# Reading a Nanobody Interface on an EthD-Domain Protein

The target is an EthD domain-containing protein from Leotiomycetes, and the binder is a nanobody. The site poses a mixed chemical problem: greasy and aromatic side chains on helices and strands lie close to lysine, aspartate and glutamate. A binder must cover the nonpolar surface without leaving the charged groups poorly matched. All structures and binding effects described here were computed, not measured, and only experiments could confirm them.

Target sequence: MSFKVTVMYPNKLDTVFNMEHYLSNHMPLAEKIWGPLGLLNWELVEVVAGVDGKQSTFSVVNILTWNDGASYSAALKADDAARIFEDLPLVCNHEPIFVAGNVVARG

Starting binder sequence: QVQLVESGGGLVQPGGSLRLSCAASGSISSLNLVGWYRQAPGEQRESVASMFRNLPPTYADSVKGRFTISRDNAKNTVALQMNSLKPEDTAVYYCHALRFEGWDVDFYWGQGTQVTVSS

Folding the sequences together gives this model.
């Protein structure tokens, strides 16, 4: 079973998320560097509402699928990962939250 | 928990120099990325200089040859030496760091220090 890392960007009144930069620059960079290191795919969700009908805490959510947790942990520390993390503040004016875990079931 | 506090900003004439310092409350040796970002009014935030783990520093093209980032693990500080300052270097400069712990990515920012280059 694969390993999931969910990257969630805050939805605050002053949040600015640069979707064009994310899709055209940040994610291609991440694929280039992390693809060989175990990043299998990613799914970007532009959040439209919370499940309770209220405004969502997060505006954009990226669901990354990794080969395993060890690959993810090593990829964070790879020399070339510097370029990804140096670029991250250009994506959003608020830092994302990373949640990581094992896939224990599928439906 | 790491707190970052910048110092050394101020007003300087074109061609002058400033040295920014960033003091960390936790061990700086545990930080995987340390660096400086800047933001001028109405502009996007940009990376100025950074050090990732044991790699040589990286610099924005606009500051290469003029700025030098350094790290003093014993003093628990990161510095930015800024020489040959230009009016376009005017911005708030932020110390920034990342720490990886297990699966977690922790982000740290300083409060910022103003650098103004004006005659």
């Amino acid at each position: 079973m694969s390993f999931k890392v969910t990257v969630m960007y805050p939805n605050k009144l002053d949040t600015v998320f640069n979707m064009e930069h994310y899709l055209s620059n940040h994610m291609p960079l991440a694929e280039k560097i992390w693809g060989p290191l175990g990043l299998l795919n990613w799914e970007l969700v532009e959040v439209v509402a919370g499940v309770d009908g209220k405004q969502s805490t997060f505006s954009v959510v990226n669901i990354l699928t990794w080969n395993d947790g060890a690959s993810y942990s090593a990829a964070l520390k790879a020399d070339d990962a510097a370029r990804i993390f140096e670029d991250l503040p250009l994506v959003c004016n608020h830092e994302p939250i990373f949640v990581a875990g094992n896939v224990v079931a599928r439906g | 928990q790491v707190q970052l506090v910048e110092s050394g900003g101020g007003l300087v004439q074109p061609g002058g120099s400033l040295r920014l310092s960033c003091a960390a409350s936790g061990s700086i040796s545990s930080l995987n990325l340390v660096g400086w970002y800047r933001q001028a009014p109405g502009e996007q935030r940009e990376s100025v200089a950074s050090m990732f783990r044991n790699l040589p520093p990286t610099y924005a093209d606009s500051v290469k040859g003029r700025f030098t980032i350094s790290r003093d693990n014993a003093k628990n500080t990161v510095a930015l030496q800024m020489n040959s300052l230009k009016p376009e270097d005017t911005a708030v400069y932020y110390c920034h760091a990342l720490r990886f712990e297990g699966w977690d990515v922790d982000f740290y920012w300083g409060q910022g220090t103003q650098v103004t280059v004006s005659s």

Binder residues are numbered sequentially along the chain, not by an antibody scheme. In the starting model, the binder's CDR3 laid Leu98, Phe100, Trp103, Val105 and Phe107 across the target's nonpolar surface. CDR2 supplied Phe52 and Arg53 near the target's Lys77 and Asp79, while Ser50 hydrogen-bonded to the target's Glu86.

## CDR2 and CDR3 on the helical face

The first variant combined two swaps, Phe52Met in CDR2 and Phe100Trp in CDR3. Its predicted effect was strongly negative, so the starting design stayed in place. Phe52 had rested on the target's Lys77, Asp79 and Ala82, and Phe100 on its Leu76 and Phe85. The model found no dependable placement for either new side chain. Methionine lacks an aromatic ring and tryptophan is bulkier than phenylalanine, but the pair does not show which swap mattered more.

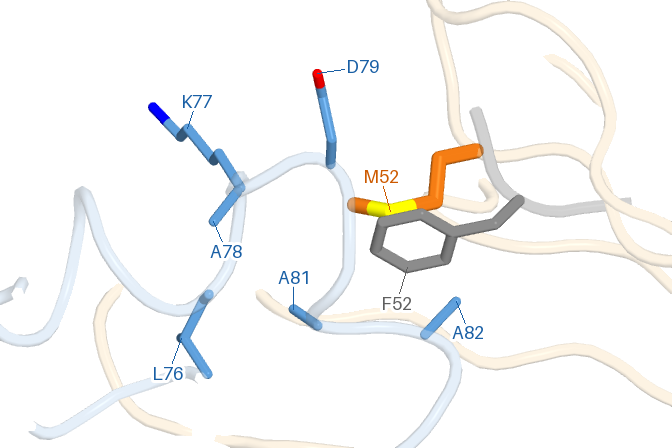
Close-up of Phe52Met near the target's Lys77, Asp79 and Ala82, with the old side chain gray, the new one orange and the target's residues blue. Dashes in these pictures mark polar contacts in a single prediction; some don't hold up in repeat predictions, and the text doesn't count them.

Phe52Asn was then tested alone. It was predicted to diminish binding greatly, and was not kept. Phenylalanine's contacts with the target's Lys77, Asp79 and Ala82 gave way to an uncertain placement. Asparagine is smaller and polar, so it probably could not replace the ring's nonpolar surface.

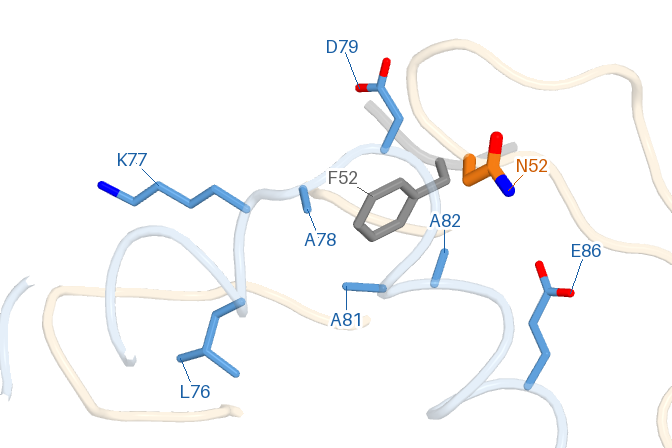
Close-up of Phe52Asn near the target's Lys77, Asp79 and Ala82.

In CDR3, the swap Leu98Ile was predicted to boost binding, and it was carried forward. Both side chains touched the target's Phe85, and they match in size and polarity. Elsewhere, the binder's Phe107 gained contact with Phe85, while Tyr37 lost its hydrogen bond to the backbone of Glu86 and Trp103 lost contact with Ser73. These mixed changes do not clearly explain the gain.

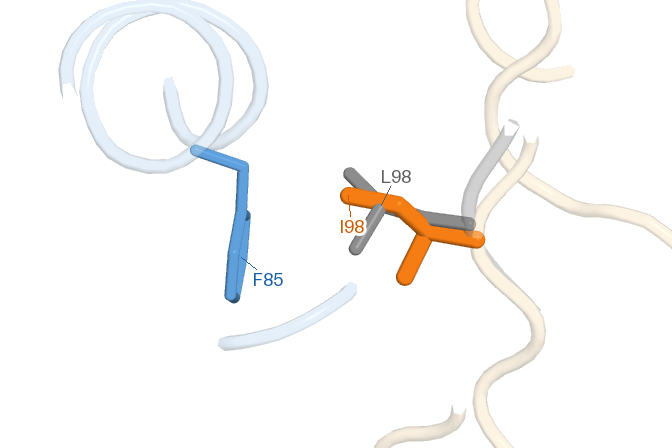
Close-up of Leu98Ile beside the target's Phe85.

Phe100Tyr, on that improved background, had a strongly negative predicted effect and was dropped. Phe100 now touched the target's Leu76, Lys77 and Phe85; tyrosine had no reliable placement there. The two rings are similar in size, so the likely problem is the added polar hydroxyl in a largely nonpolar setting.

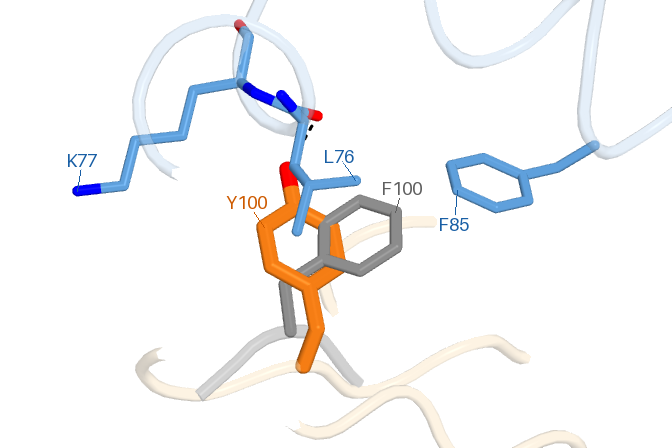
Close-up of Phe100Tyr near the target's Leu76, Lys77 and Phe85.

Another variant joined Arg53Val in CDR2 to Ile98Tyr in CDR3. Binding was predicted to diminish greatly, and neither swap was retained. Arg53 had made a salt bridge with the target's Asp79, hydrogen-bonded to the backbone of Lys77 and rested against Lys77; valine held no steady contact. Tyr98 kept the contact with Phe85 and added a hydrogen bond to its backbone. Valine's lack of charge probably contributed to the loss, though the pairing leaves the effect of Tyr98 unresolved.

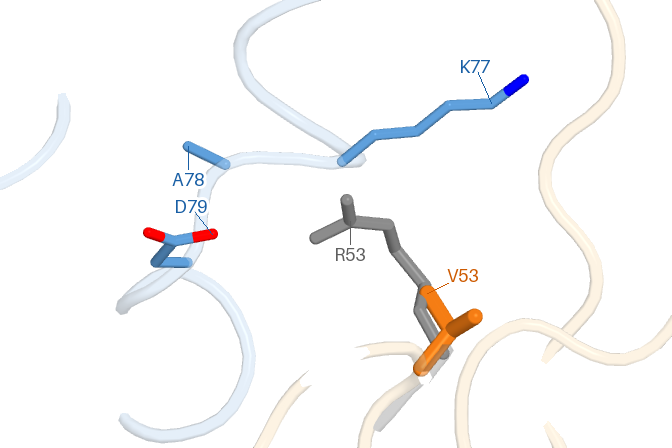
Close-up of Arg53Val near the target's Lys77, Ala78 and Asp79.

## CDR3 where helix meets strand

Two CDR3 swaps, Trp103Tyr and Val105Ile, came together. The predicted effect was positive, and both joined the best design so far. Tyr103 kept the contacts with the target's Phe3, Gly69, Tyr72 and Ala100, and its backbone still hydrogen-bonded to Tyr72. It gained contact with Ser73 but lost tryptophan's side-chain hydrogen bond to the backbone of Gly69. Ile105 kept Leu76 and Phe98 and added Phe85, plausibly because isoleucine is slightly larger than valine. The benefit belongs to the pair, since neither swap was tested alone.

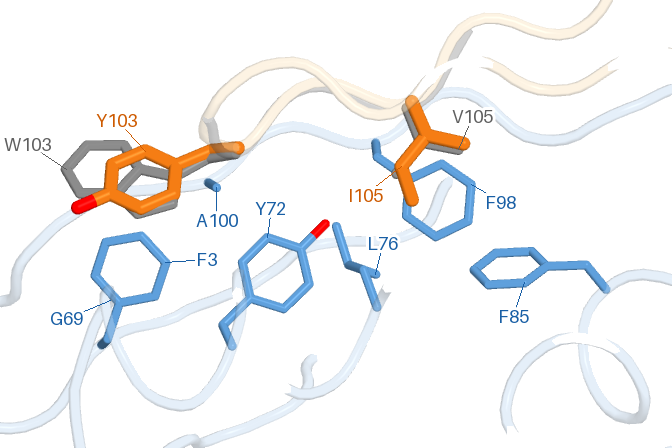
Close-up of Trp103Tyr and Val105Ile near the target's Phe3, Tyr72, Leu76, Phe85 and Phe98.

## CDR1 and CDR2 along the helix

Phe52Tyr was predicted to diminish binding, a plain loss but not among the largest, and Phe52 stayed. Tyrosine held on to the target's Lys77, Asp79 and Ala82 and even added hydrogen bonds to the backbones of Leu76 and Ala78. Yet the neighboring Arg53 lost its salt bridge with Asp79 and its packing against Lys77. The lost charge pairing may have outweighed the new hydrogen bonds.

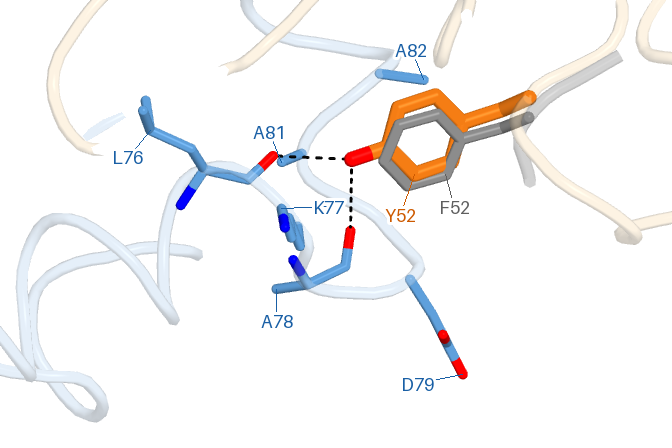
Close-up of Phe52Tyr near the target's Leu76, Lys77, Ala78, Asp79 and Ala82.

The next variant paired Leu33Val in CDR1 with Phe100Leu in CDR3. Its predicted effect was strongly negative, and the best design so far did not change. Leu33 had touched the target's Ala82, but the shorter valine found no steady partner. Leu100 still met Leu76, Lys77 and Phe85, although without an aromatic ring. Arg53 also lost its packing on Lys77, and Tyr103 its contact with Ala100. The smaller side chains may have covered the surface less well, but the two effects cannot be separated.

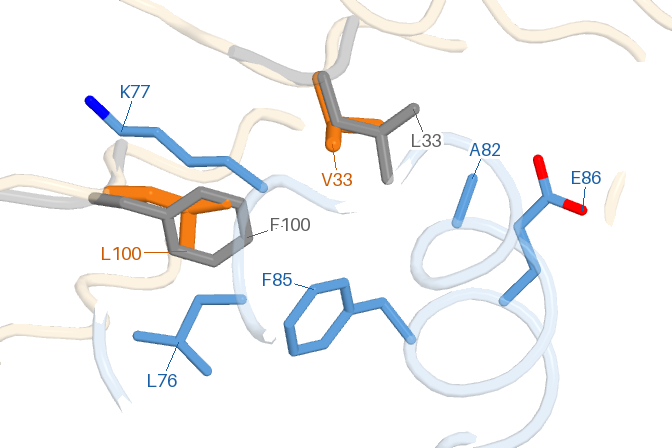
Close-up of Phe100Leu and Leu33Val near the target's Leu76, Lys77, Ala82 and Phe85.

Leu33Met alone was predicted to leave binding essentially unchanged, so leucine was kept. Methionine preserved the contact with the target's Ala82 and added one with Glu86. Since both side chains are nonpolar and similar in size, a near-neutral result is reasonable.

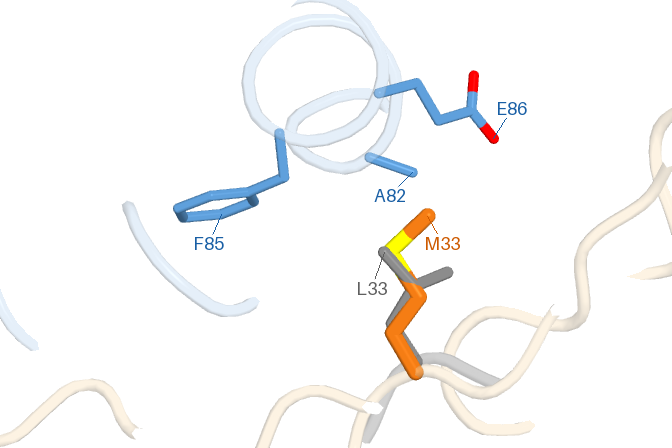
Close-up of Leu33Met near the target's Ala82, Phe85 and Glu86.

Phe52Tyr returned, this time alongside Phe100Trp. Together they were predicted to diminish binding greatly, and both were set aside. Tyr52 lost contact with the target's Lys77, and Arg53 lost its hydrogen bond to that residue's backbone. Trp100 hydrogen-bonded to the backbone of Leu76 and still touched Leu76 and Phe85, but not Lys77. The loss of contacts around Lys77 may have contributed, though the pair cannot say how much each swap cost.

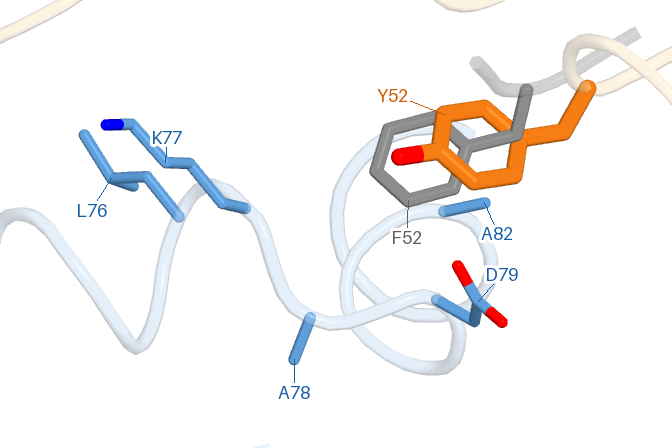
Close-up of Phe52Tyr near the target's Leu76, Lys77, Asp79 and Ala82.

## All three loops around the helix

Leu33Ser in CDR1 was combined with Tyr103His in CDR3. The predicted effect was negative and large, so neither was carried forward. Ser33 had no steady contact in place of leucine's touch on the target's Ala82. His103 stayed against Phe3, Gly69 and Tyr72 and hydrogen-bonded to Ser73, but it lost Ala100 and the backbone hydrogen bond to Tyr72. Both new side chains are more polar than the ones they replaced, a plausible handicap here, but their shares remain unknown.

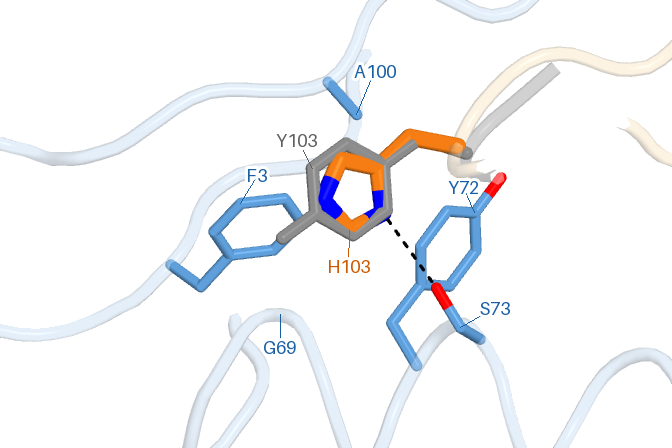
Close-up of Tyr103His near the target's Phe3, Gly69, Tyr72, Ser73 and Ala100.

A further pair placed Ser50Arg in CDR2 with Ile98Met in CDR3. It was predicted to diminish binding greatly and was rejected. Arg50 formed a salt bridge with the target's Glu86 and also touched Ala82, while Met98 still met Phe85. Against that, Tyr103 lost its backbone hydrogen bond to Tyr72, Ile105 its contact with Phe85, and Trp109 its packing on Glu95. The contacts do not reveal which swap was responsible, but the new salt bridge evidently did not rescue the pair.

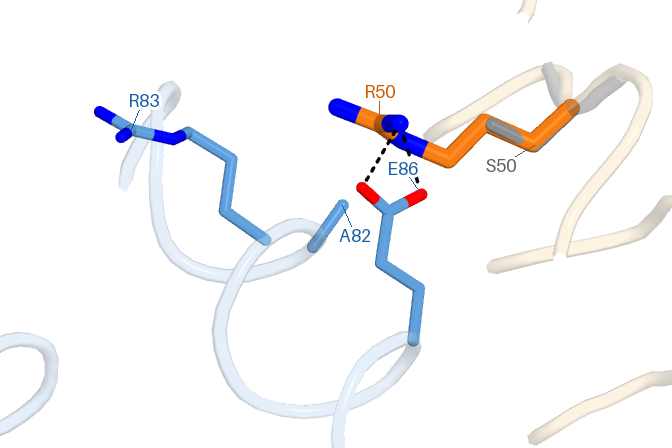
Close-up of Ser50Arg near the target's Ala82, Arg83 and Glu86.

Ile105Asn changed only the CDR3 position that had faced the target's Leu76, Phe85 and Phe98. Binding was predicted to diminish greatly, and isoleucine remained. Asparagine gave up all three contacts for a hydrogen bond to Tyr72. New contacts from Leu33 to Phe85 and Glu86 did not compensate. A polar side chain was probably a poor substitute for isoleucine on this nonpolar patch.

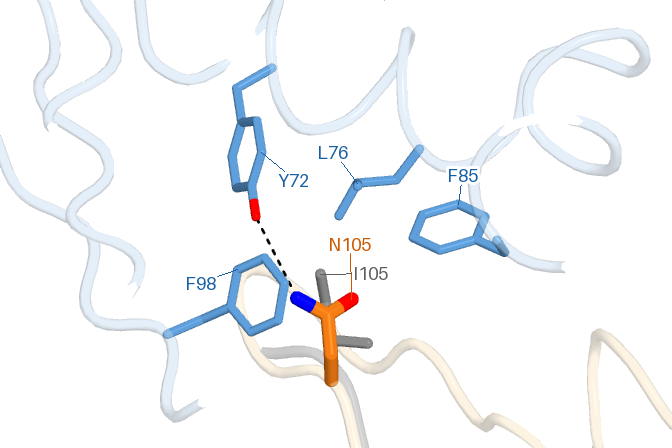
Close-up of Ile105Asn near the target's Tyr72, Leu76, Phe85 and Phe98.

Position 50 was then changed by a single swap, Ser50Leu. This was predicted to boost binding, and leucine entered the best design so far. Serine's hydrogen bond to the target's Glu86 disappeared, but Leu50 packed against that residue. Nearby, the binder's Ser47 hydrogen-bonded to Glu86, and Tyr37 to its backbone. Leucine's larger nonpolar surface may have helped while these neighbors met the polar needs of Glu86.

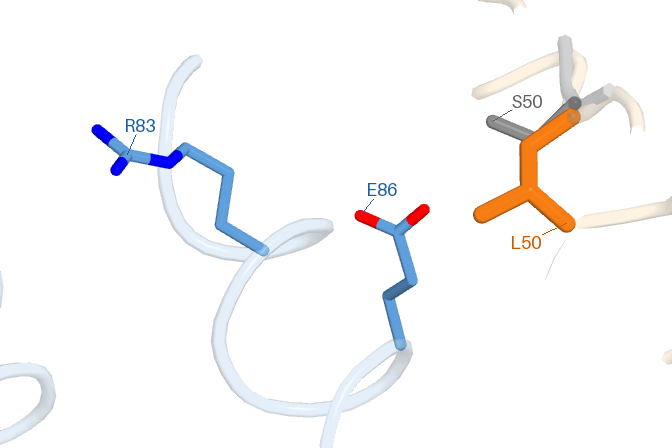
Close-up of Ser50Leu near the target's Arg83 and Glu86.

## CDR3 against helix and loop

At the center of CDR3, Phe100Arg had a strongly negative predicted effect, and phenylalanine was kept. Its contacts with the target's Leu76, Lys77 and Phe85 were replaced by no trustworthy placement. Arginine's positive charge is likely unwelcome beside Lys77 and the nonpolar residues.

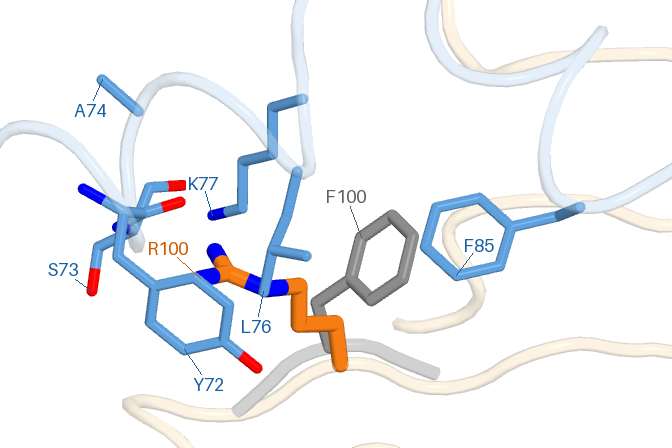
Close-up of Phe100Arg laid onto the earlier design's pose, near the target's Leu76, Lys77 and Phe85.

Phe107Leu was predicted to make almost no difference, so phenylalanine stayed. Leucine kept contact with the target's Glu95 but lost Leu88 and Phe98, and Tyr103 lost Ala100. Why these losses carried so little predicted cost is not clear from the contacts.

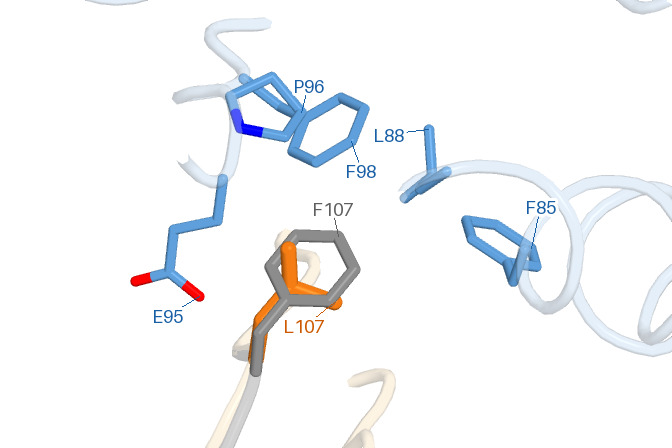
Close-up of Phe107Leu near the target's Leu88, Glu95 and Phe98.

The overall best design therefore carries Leu98Ile, Trp103Tyr, Val105Ile and Ser50Leu. Its predicted improvement over the starting design is large.

Best design sequence: QVQLVESGGGLVQPGGSLRLSCAASGSISSLNLVGWYRQAPGEQRESVALMFRNLPPTYADSVKGRFTISRDNAKNTVALQMNSLKPEDTAVYYCHAIRFEGYDIDFYWGQGTQVTVSS

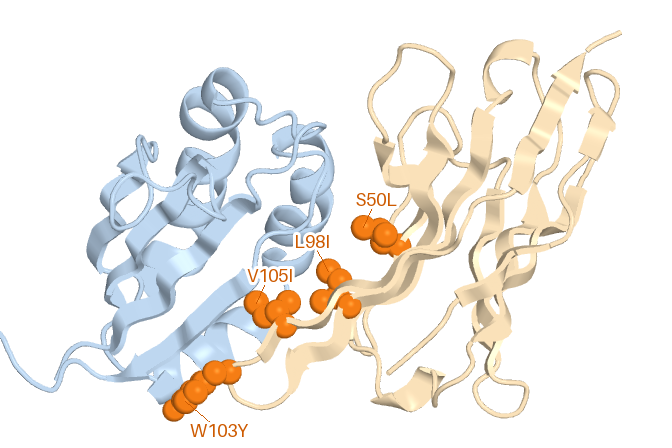
The whole final complex, with the target pale blue, the binder pale orange and the side chains that differ from the start shown as orange spheres.

## What this target wants from a binder

The predictions favor a nonpolar CDR3 surface against the target's Leu76, Phe85 and Phe98. Position 100 favors phenylalanine: tyrosine and arginine each fared much worse alone, while tryptophan and leucine appeared only in losing pairs. Position 105 favors a branched nonpolar side chain, and asparagine was costly. Isoleucine is preferred to leucine at 98. Tyrosine suits 103, although its gain came jointly with Ile105.

In CDR2, phenylalanine at 52 is the safest choice; asparagine and tyrosine both lost ground alone. Arg53 is worth keeping for its pairing with the target's Asp79, though its replacement was tested only in a pair. Leucine at 50 is favored beside Glu86, a reminder that an acidic neighbor does not always call for a polar or charged partner.

Position 33 accepts leucine or methionine about equally, while smaller valine and serine remain doubtful because each came with another swap. Position 107 tolerates phenylalanine or leucine. Above all, the predictions advise against trading well-placed nonpolar surface for a new hydrogen bond, and against judging a swap by its own contacts without checking its neighbors.